Scientist: The target is an Rrf2 family transcriptional regulator from Paenibacillaceae: MKLNRIDQIAKPRFRIAVHVLVWLAQSGGVLSSATIAAQVKTHATFLRRVMAQLTRAGIVEAKEGRVGGYYMTKCPKELTLADIYRSLPEEREEDSQEELDCGEVGVQLDRHLESLMNQAEQQLILFLGRYTLADVMDSIGFGQVEPSEELLEIKKEGRLL

The starting minibinder is: SKEEELRADFVEFKRENAREFARQVAEIRRRGGSEEDIERVRRRYQNIEKMYLRDFVDELRASQ

In silico complex, binder last:
Amino acid sequence: MKLNRIDQIAKPRFRIAVHVLVWLAQSGGVLSSATIAAQVKTHATFLRRVMAQLTRAGIVEAKEGRVGGYYMTKCPKELTLADIYRSLPEEREEDSQEELDCGEVGVQLDRHLESLMNQAEQQLILFLGRYTLADVMDSIGFGQVEPSEELLEIKKEGRLL
Amino acid sequence: SKEEELRADFVEFKRENAREFARQVAEIRRRGGSEEDIERVRRRYQNIEKMYLRDFVDELRASQ
Repeated sequence: MKLNRIDQIAKPRFRIAVHVLVWLAQSGGVLSSATIAAQVKTHATFLRRVMAQLTRAGIVEAKEGRVGGYYMTKCPKELTLADIYRSLPEEREEDSQEELDCGEVGVQLDRHLESLMNQAEQQLILFLGRYTLADVMDSIGFGQVEPSEELLEIKKEGRLL
Repeated sequence: SKEEELRADFVEFKRENAREFARQVAEIRRRGGSEEDIERVRRRYQNIEKMYLRDFVDELRASQ
């Protein structure tokens, strides 16, 4: 499998999240987990984690009841790629432990590199803030669908915040 | 095994979900938010876990 450059630059789940949100926005309604999985074709664990993170961030909401599913709670014209990026907090990884012990100089080097990478991430966030999900959809030829009356009623009933 | 990996993932998810819920409640209380605000967040996190569990069970059944 070829490593995607988006996954190399951005958070590992950013590309998956954008794919999910494009399909949700394109539908204009509620999509089941199975439908989303068929469209995005990623590991089920990654999808479950992404959906949970997007729901925590208030970007999507899970429909209650026997027939589950998800719908967008944010307008694609107002949802920036930076919003999506920030919704996906860094995961704790066992492999991120410092295994190099070069004394105090090595610790200082790693601390400095972390500071530089945090600054680079802030620039990435600023850049991503220039683009909305609607901008991305327009650029690839996807038109946006107005929310169905059913979805609008669900949003009123499931009021956020 | 695959089943063991899936079960470990669910345990980790539950732990993470509970931690995030606790953070949200603490934030609401710091802002002087109401018990209604806390209950709304509780329902959201319960629903997140419920949906995660449903998808997890579906995957486990598919893997046999």

Colleague: However plausible they look, all the structures and binding effects here are computed, not measured.

Scientist: The binder's Glu59 forms a salt bridge with target Arg48. What does Glu59Asp do?

Colleague: Predicted binding is essentially unchanged. The shorter aspartate keeps the salt bridge, so either acid seems to serve. The start remains the running best.

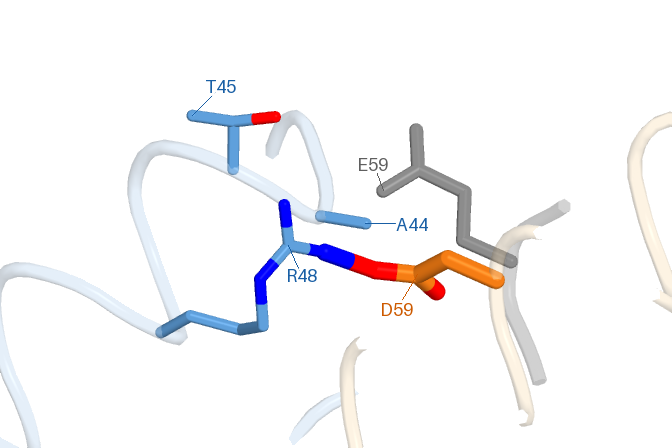
Glu59Asp beside target Ala44, Thr45 and Arg48, with the old side chain gray, the new one orange and target residues blue. Dashes in these pictures mark polar contacts in a single prediction; the description keeps to bonds found in a majority of the models.

Scientist: What about Phe13Gly + Asn47Phe + Tyr52Asp? Phe13 rests against target Arg49 and Ala52, Asn47 grazes Ala62 and Glu64, and Tyr52 lies against Arg48 and Arg49, hydrogen-bonding to the latter.

Colleague: This mutant is predicted to bind far more weakly. It has no reliable placement on the target. Losing both aromatic rings is a plausible cause, though no mutation can be singled out.

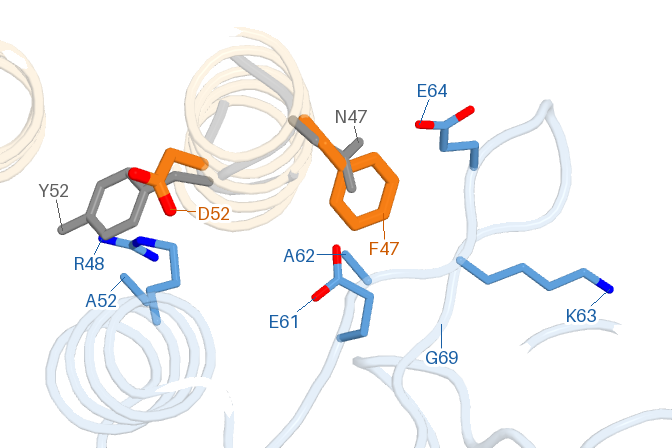
Asn47Phe and Tyr52Asp, overlaid on the earlier pose, near target Arg48, Ala52, Ala62 and Glu64.

Scientist: And Phe13Glu + Glu16Gln? Besides that phenylalanine, it replaces a glutamate paired with target Arg49.

Colleague: Predicted binding stays about the same. The binder shifts, its Glu13 pairing with target Arg48 and its Lys50 with target Glu64, while its Gln16 has no steady partner and its Asp9 loses its salt bridges. Gains and losses may cancel.

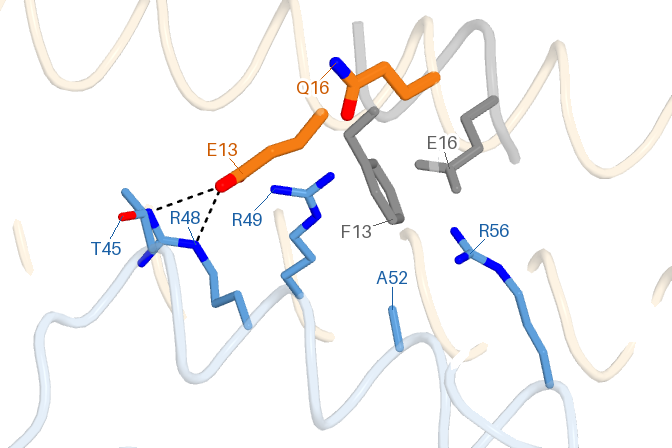
Phe13Glu + Glu16Gln with target Arg48, Arg49 and Ala52.

Scientist: Take Asn17Arg + Tyr52Phe + Glu59Val. Asn17 hydrogen-bonds to target Arg56, and the other two hold the target's Arg48 and Arg49 patch.

Colleague: Predicted binding is sharply reduced, and no trustworthy pose emerges. Removing polar contacts while placing a positive charge near target Arg56 may be too much at once.

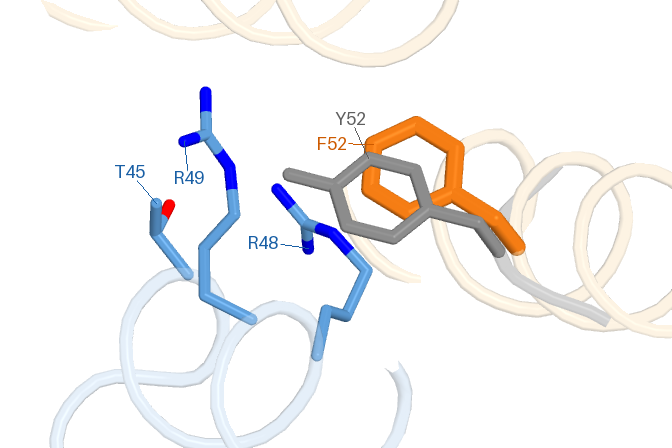
Tyr52Phe, overlaid on the earlier pose, with target Thr45, Arg48 and Arg49.

Scientist: The binder's Phe56 only brushes target Arg48. How does Phe56Ile fare?

Colleague: It is predicted to bind much more tightly and becomes the running best, so Ile56 is carried forward. The isoleucine settles against target Arg48. Arginine has a hydrocarbon stem below its charged tip, and an aliphatic side chain probably fits there better than the rigid ring.

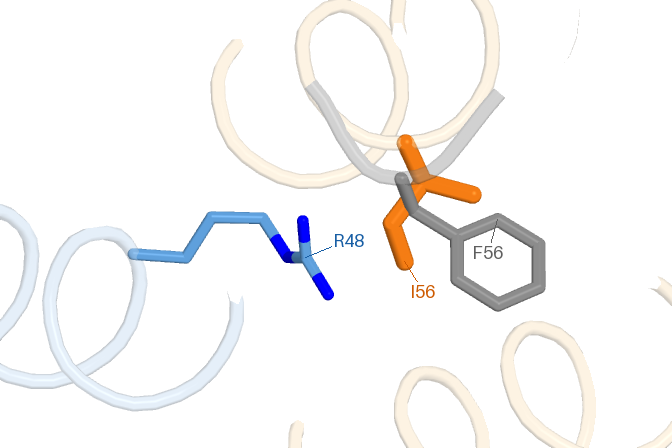
Phe56Ile next to target Arg48.

Scientist: On that background, what does Glu16Lys + Tyr52Ala do? Glu16 pairs with target Arg49, and Tyr52 contacts both Arg48 and Arg49.

Colleague: Predicted binding is reduced. Lys16 reaches target Glu91 but sits near the like charge of Arg49, and Ala52 hardly reaches target Arg48. Repulsion and lost packing could both contribute.

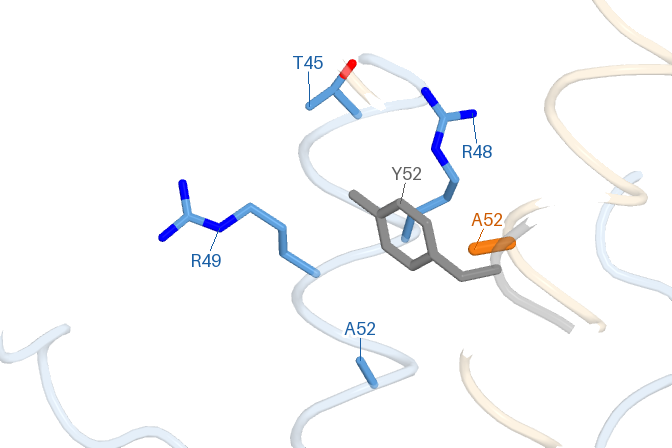
Tyr52Ala with target Arg48, Arg49 and Ala52.

Scientist: What about Ile56Asp, replacing the isoleucine that leans on target Arg48?

Colleague: That mutant is predicted to bind more weakly. The aspartate makes only glancing contact with the arginine and forms no salt bridge, suggesting that this position rewards nonpolar packing over opposite charge.

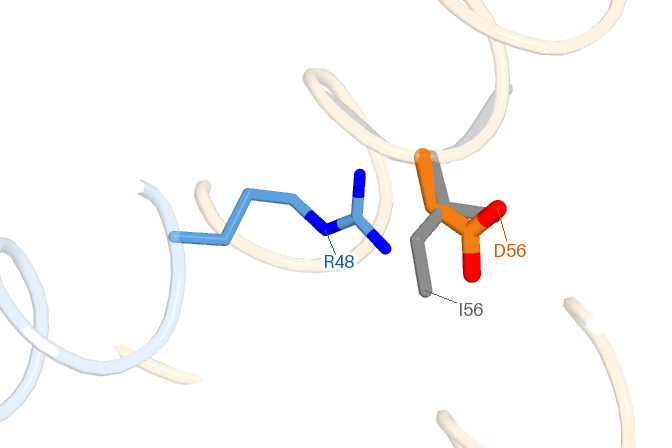
Ile56Asp next to target Arg48.

Scientist: Consider Glu16Gln + Met51Trp + Arg54Gln. Glu16 pairs with target Arg49, the binder's Met51 touches target Ala62, and Arg54 meets a target loop, bonding to the Gly65 backbone and resting on Gly68.

Colleague: Predicted binding is reduced. The pose shifts, with Trp51 contacting the target's Met51, Ala52, Ala62 and Tyr70, and Gln16 touching target Glu91. Gln54 lets go of the loop. The tryptophan's broader contact apparently doesn't offset the other changes.

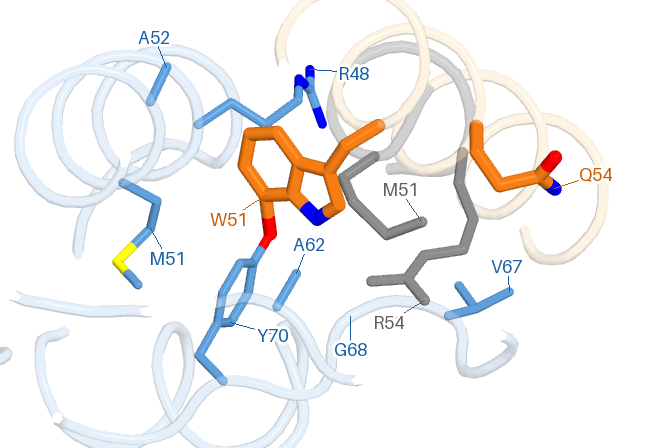
Met51Trp and Arg54Gln among target Met51, Ala62, Gly68 and Tyr70.

Scientist: And Phe13Met + Arg44Gly? Phe13 sits against target Arg49 and Ala52, while Arg44 skims target Arg56.

Colleague: The pair is predicted to bind more weakly. Met13 only grazes target Arg49 and Arg56, Gly44 has no lasting contact, and the binder's Glu16 loses its salt bridge. Poorer packing may be responsible, and glycine can also destabilize a helix.

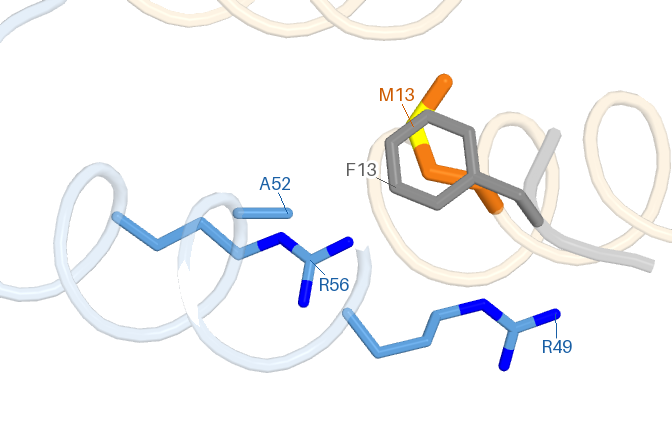
Phe13Met with target Arg49, Ala52 and Arg56.

Scientist: In the running best, the binder's Glu12 makes only slight contact with target Arg49. What happens with Glu12Trp?

Colleague: There is little change in predicted binding. Trp12 lies against target Arg49 and Glu91, but the binder's Glu16 no longer pairs with that arginine, perhaps an even trade.

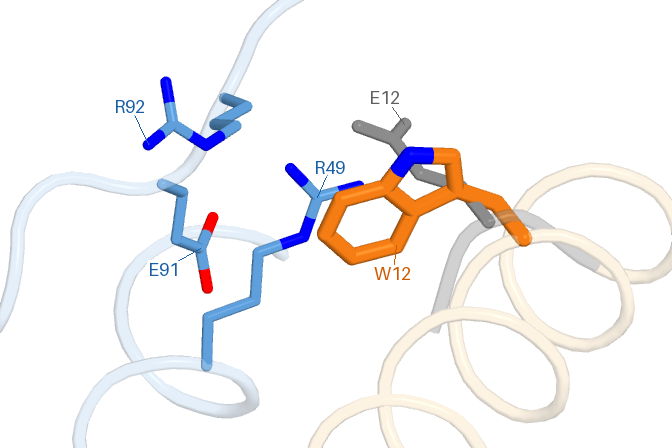
Glu12Trp near target Arg49, Glu91 and Arg92.

Scientist: How about Tyr45Trp + Ile48Gln + Ile56Tyr? Tyr45 rests on target Arg56, Ile48 on target Ala52, Thr55 and Arg56, and Ile56 on target Arg48.

Colleague: Predicted binding is greatly reduced. The pose is too uncertain to assign contacts. A polar group on a nonpolar patch, together with bulkier rings, plausibly spoils the fit of the binder's second helix.

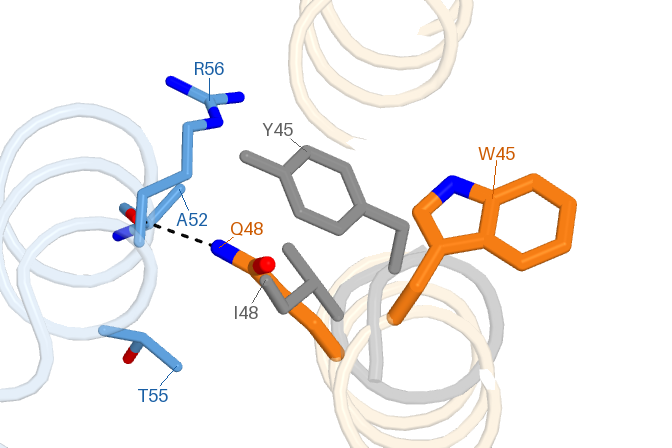
Ile48Gln and Tyr45Trp with target Ala52, Thr55 and Arg56.

Scientist: The binder's Asp55 hydrogen-bonds to target Ser33 and Tyr70 and touches Arg48. What does Asp55Ile do?

Colleague: With that mutation alone, the design is predicted to bind far more weakly, and it finds no dependable pose. An isoleucine side chain cannot accept hydrogen bonds, so the aspartate likely acts as a polar anchor.

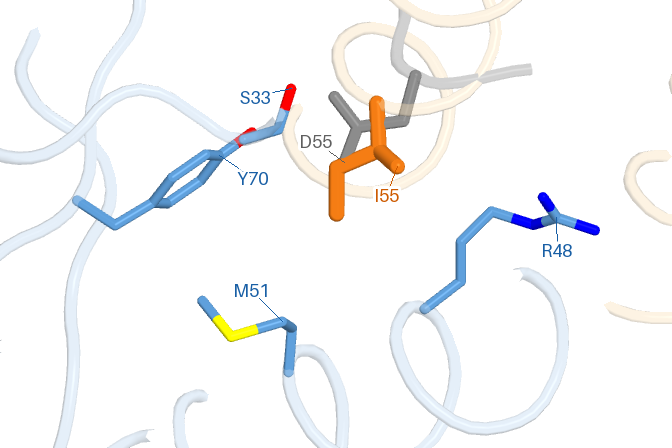
Asp55Ile among target Ser33, Arg48, Met51 and Tyr70.

Scientist: And Arg44Trp + Ile48Met? Arg44 brushes target Arg56, and Ile48 covers target Ala52, Thr55 and Arg56.

Colleague: Predicted binding is strongly reduced. Trp44 lies against target Thr55 and Arg56, but Met48 keeps only Arg56. Losing the snug fit over target Ala52 may matter, although the tryptophan could share the blame.

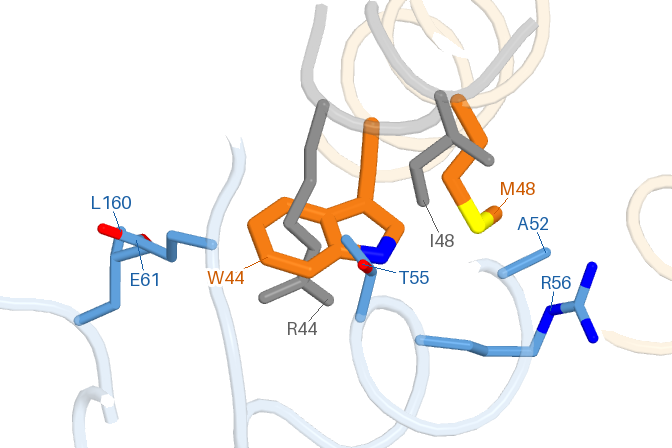
Arg44Trp + Ile48Met near target Ala52, Thr55, Arg56 and Glu61.

Scientist: What about Tyr52Phe by itself? The tyrosine lies against target Arg48 and Arg49 and hydrogen-bonds to Arg49.

Colleague: It is predicted to bind more weakly. The ring still contacts both arginines, but the hydrogen bond is gone, which suggests the hydroxyl is useful in this design.

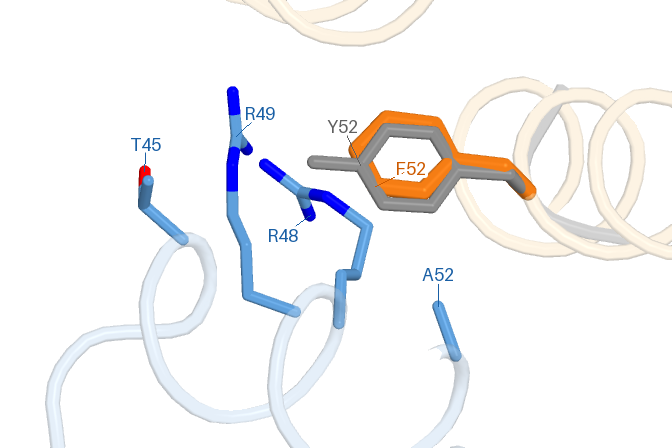
Tyr52Phe with target Thr45, Arg48, Arg49 and Ala52.

Scientist: Take Glu12Asn + Arg54Met. Glu12 grazes target Arg49, and Arg54 holds the target loop at Gly65 and Gly68.

Colleague: Predicted binding is about unchanged. Asn12 stays marginal, and Met54 only skims target Arg66 and Gly68, without the backbone hydrogen bond. Neither original side chain seems essential.

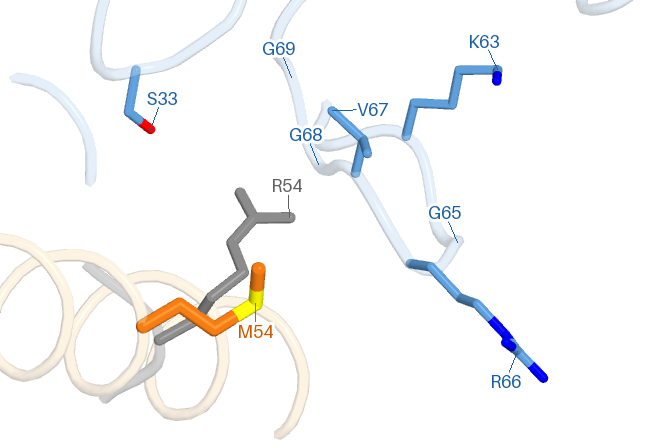
Arg54Met beside target Gly65, Arg66 and Gly68.

Scientist: Returning to the isoleucine against target Arg48, how does Ile56Met fare?

Colleague: Predicted binding holds level, and the running best keeps Ile56. Methionine rests on the same arginine, consistent with aliphatic side chains suiting this spot better than phenylalanine or aspartate.

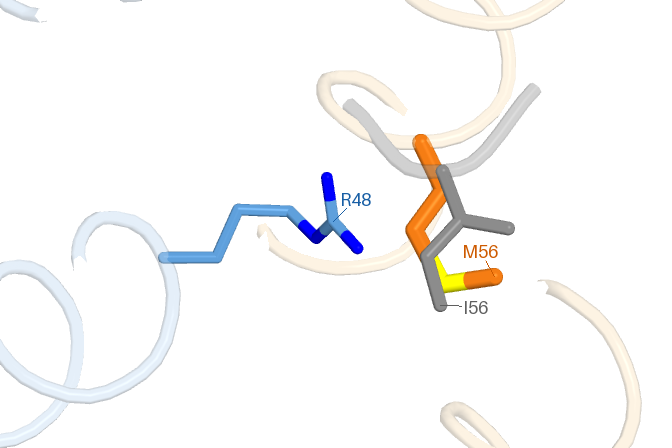
Ile56Met next to target Arg48.

Scientist: What about Phe13Asn + Leu60Trp? Phe13 contacts target Arg49 and Ala52, while Leu60 has no steady partner on the target.

Colleague: Predicted binding is improved, and both mutations enter the running best. Asn13 hydrogen-bonds to target Arg56, while Trp60 makes no lasting contact. The binder's Gln24 also bonds to that arginine's backbone, and its Arg44 pairs with target Glu61. These gains may outweigh the losses, which include the hydrogen bonds from binder Tyr52 to target Arg49 and binder Asp55 to target Tyr70. Neither mutation can be credited alone.

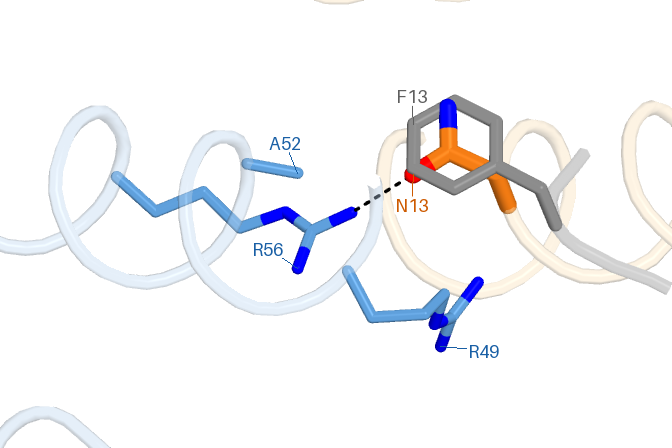
Phe13Asn with target Arg49, Ala52 and Arg56.

Scientist: From there, what does Tyr45Phe + Asn47Arg + Ile48Val do? Tyr45 touches target Arg56, Asn47 target Glu64, and Ile48 target Ala52, Thr55 and Arg56.

Colleague: This mutant is predicted to bind more tightly and becomes the running best. Arg47 forms a salt bridge with target Glu61 and lies along Ala62 and Glu64, while Phe45 and Val48 preserve their predecessors' contacts. A positive charge beside this acidic stretch is a likely reason, though its effect isn't isolated.

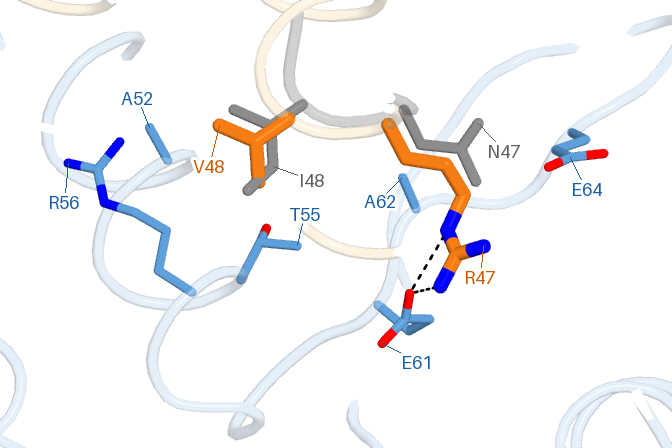
Ile48Val and Asn47Arg with target Ala52, Thr55, Arg56, Glu61 and Glu64.

Scientist: Which design ranks best overall?

Colleague: The one carrying Phe13Asn + Tyr45Phe + Asn47Arg + Ile48Val + Phe56Ile + Leu60Trp. It has a confidently modelled interface and is predicted to bind far more tightly than the start. Its sequence is: SKEEELRADFVENKRENAREFARQVAEIRRRGGSEEDIERVRRRFQRVEKMYLRDIVDEWRASQ

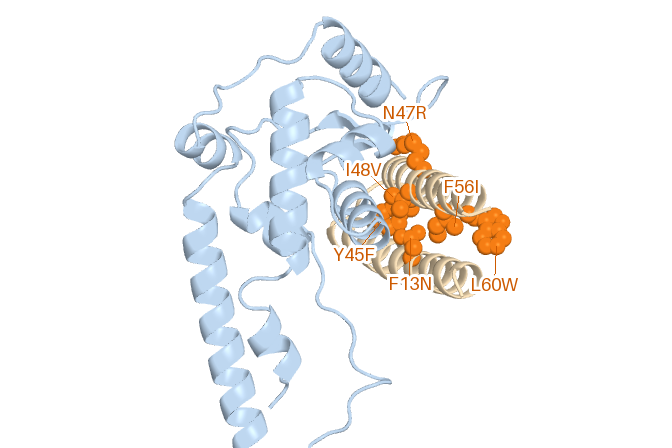
The whole final complex, with the target pale blue, the binder pale orange and side chains that differ from the start as orange spheres.

Scientist: So what does this target want from a binder?

Colleague: The predictions favor surrounding the target's Arg48, Arg49 and Arg56 with both nonpolar packing and polar partners. For the first two arginines, the binder supplies an aliphatic isoleucine or methionine at 56, tyrosine at 52, and acids at 9 and 59. Its Asp55 appears to anchor that region to target Ser33.

Around target Arg56, the favored binder has hydrogen-bonding amides at 13, 17 and 24, an acid at 16, an aromatic ring at 45, and a branched valine or isoleucine at 48 that also covers target Ala52 and Thr55. Binder arginines at 44 and 47 complement target Glu61, while binder positions 12 and 54 look tolerant.

The predictions argue against replacing the binder's Asp55 with a hydrophobic residue, putting aspartate or an aromatic ring at 56, or removing the Tyr52 hydroxyl. Less certainly, since these come in combinations, they also disfavor longer side chains at 48, glycine within the helices, and positive charges facing the target's arginines.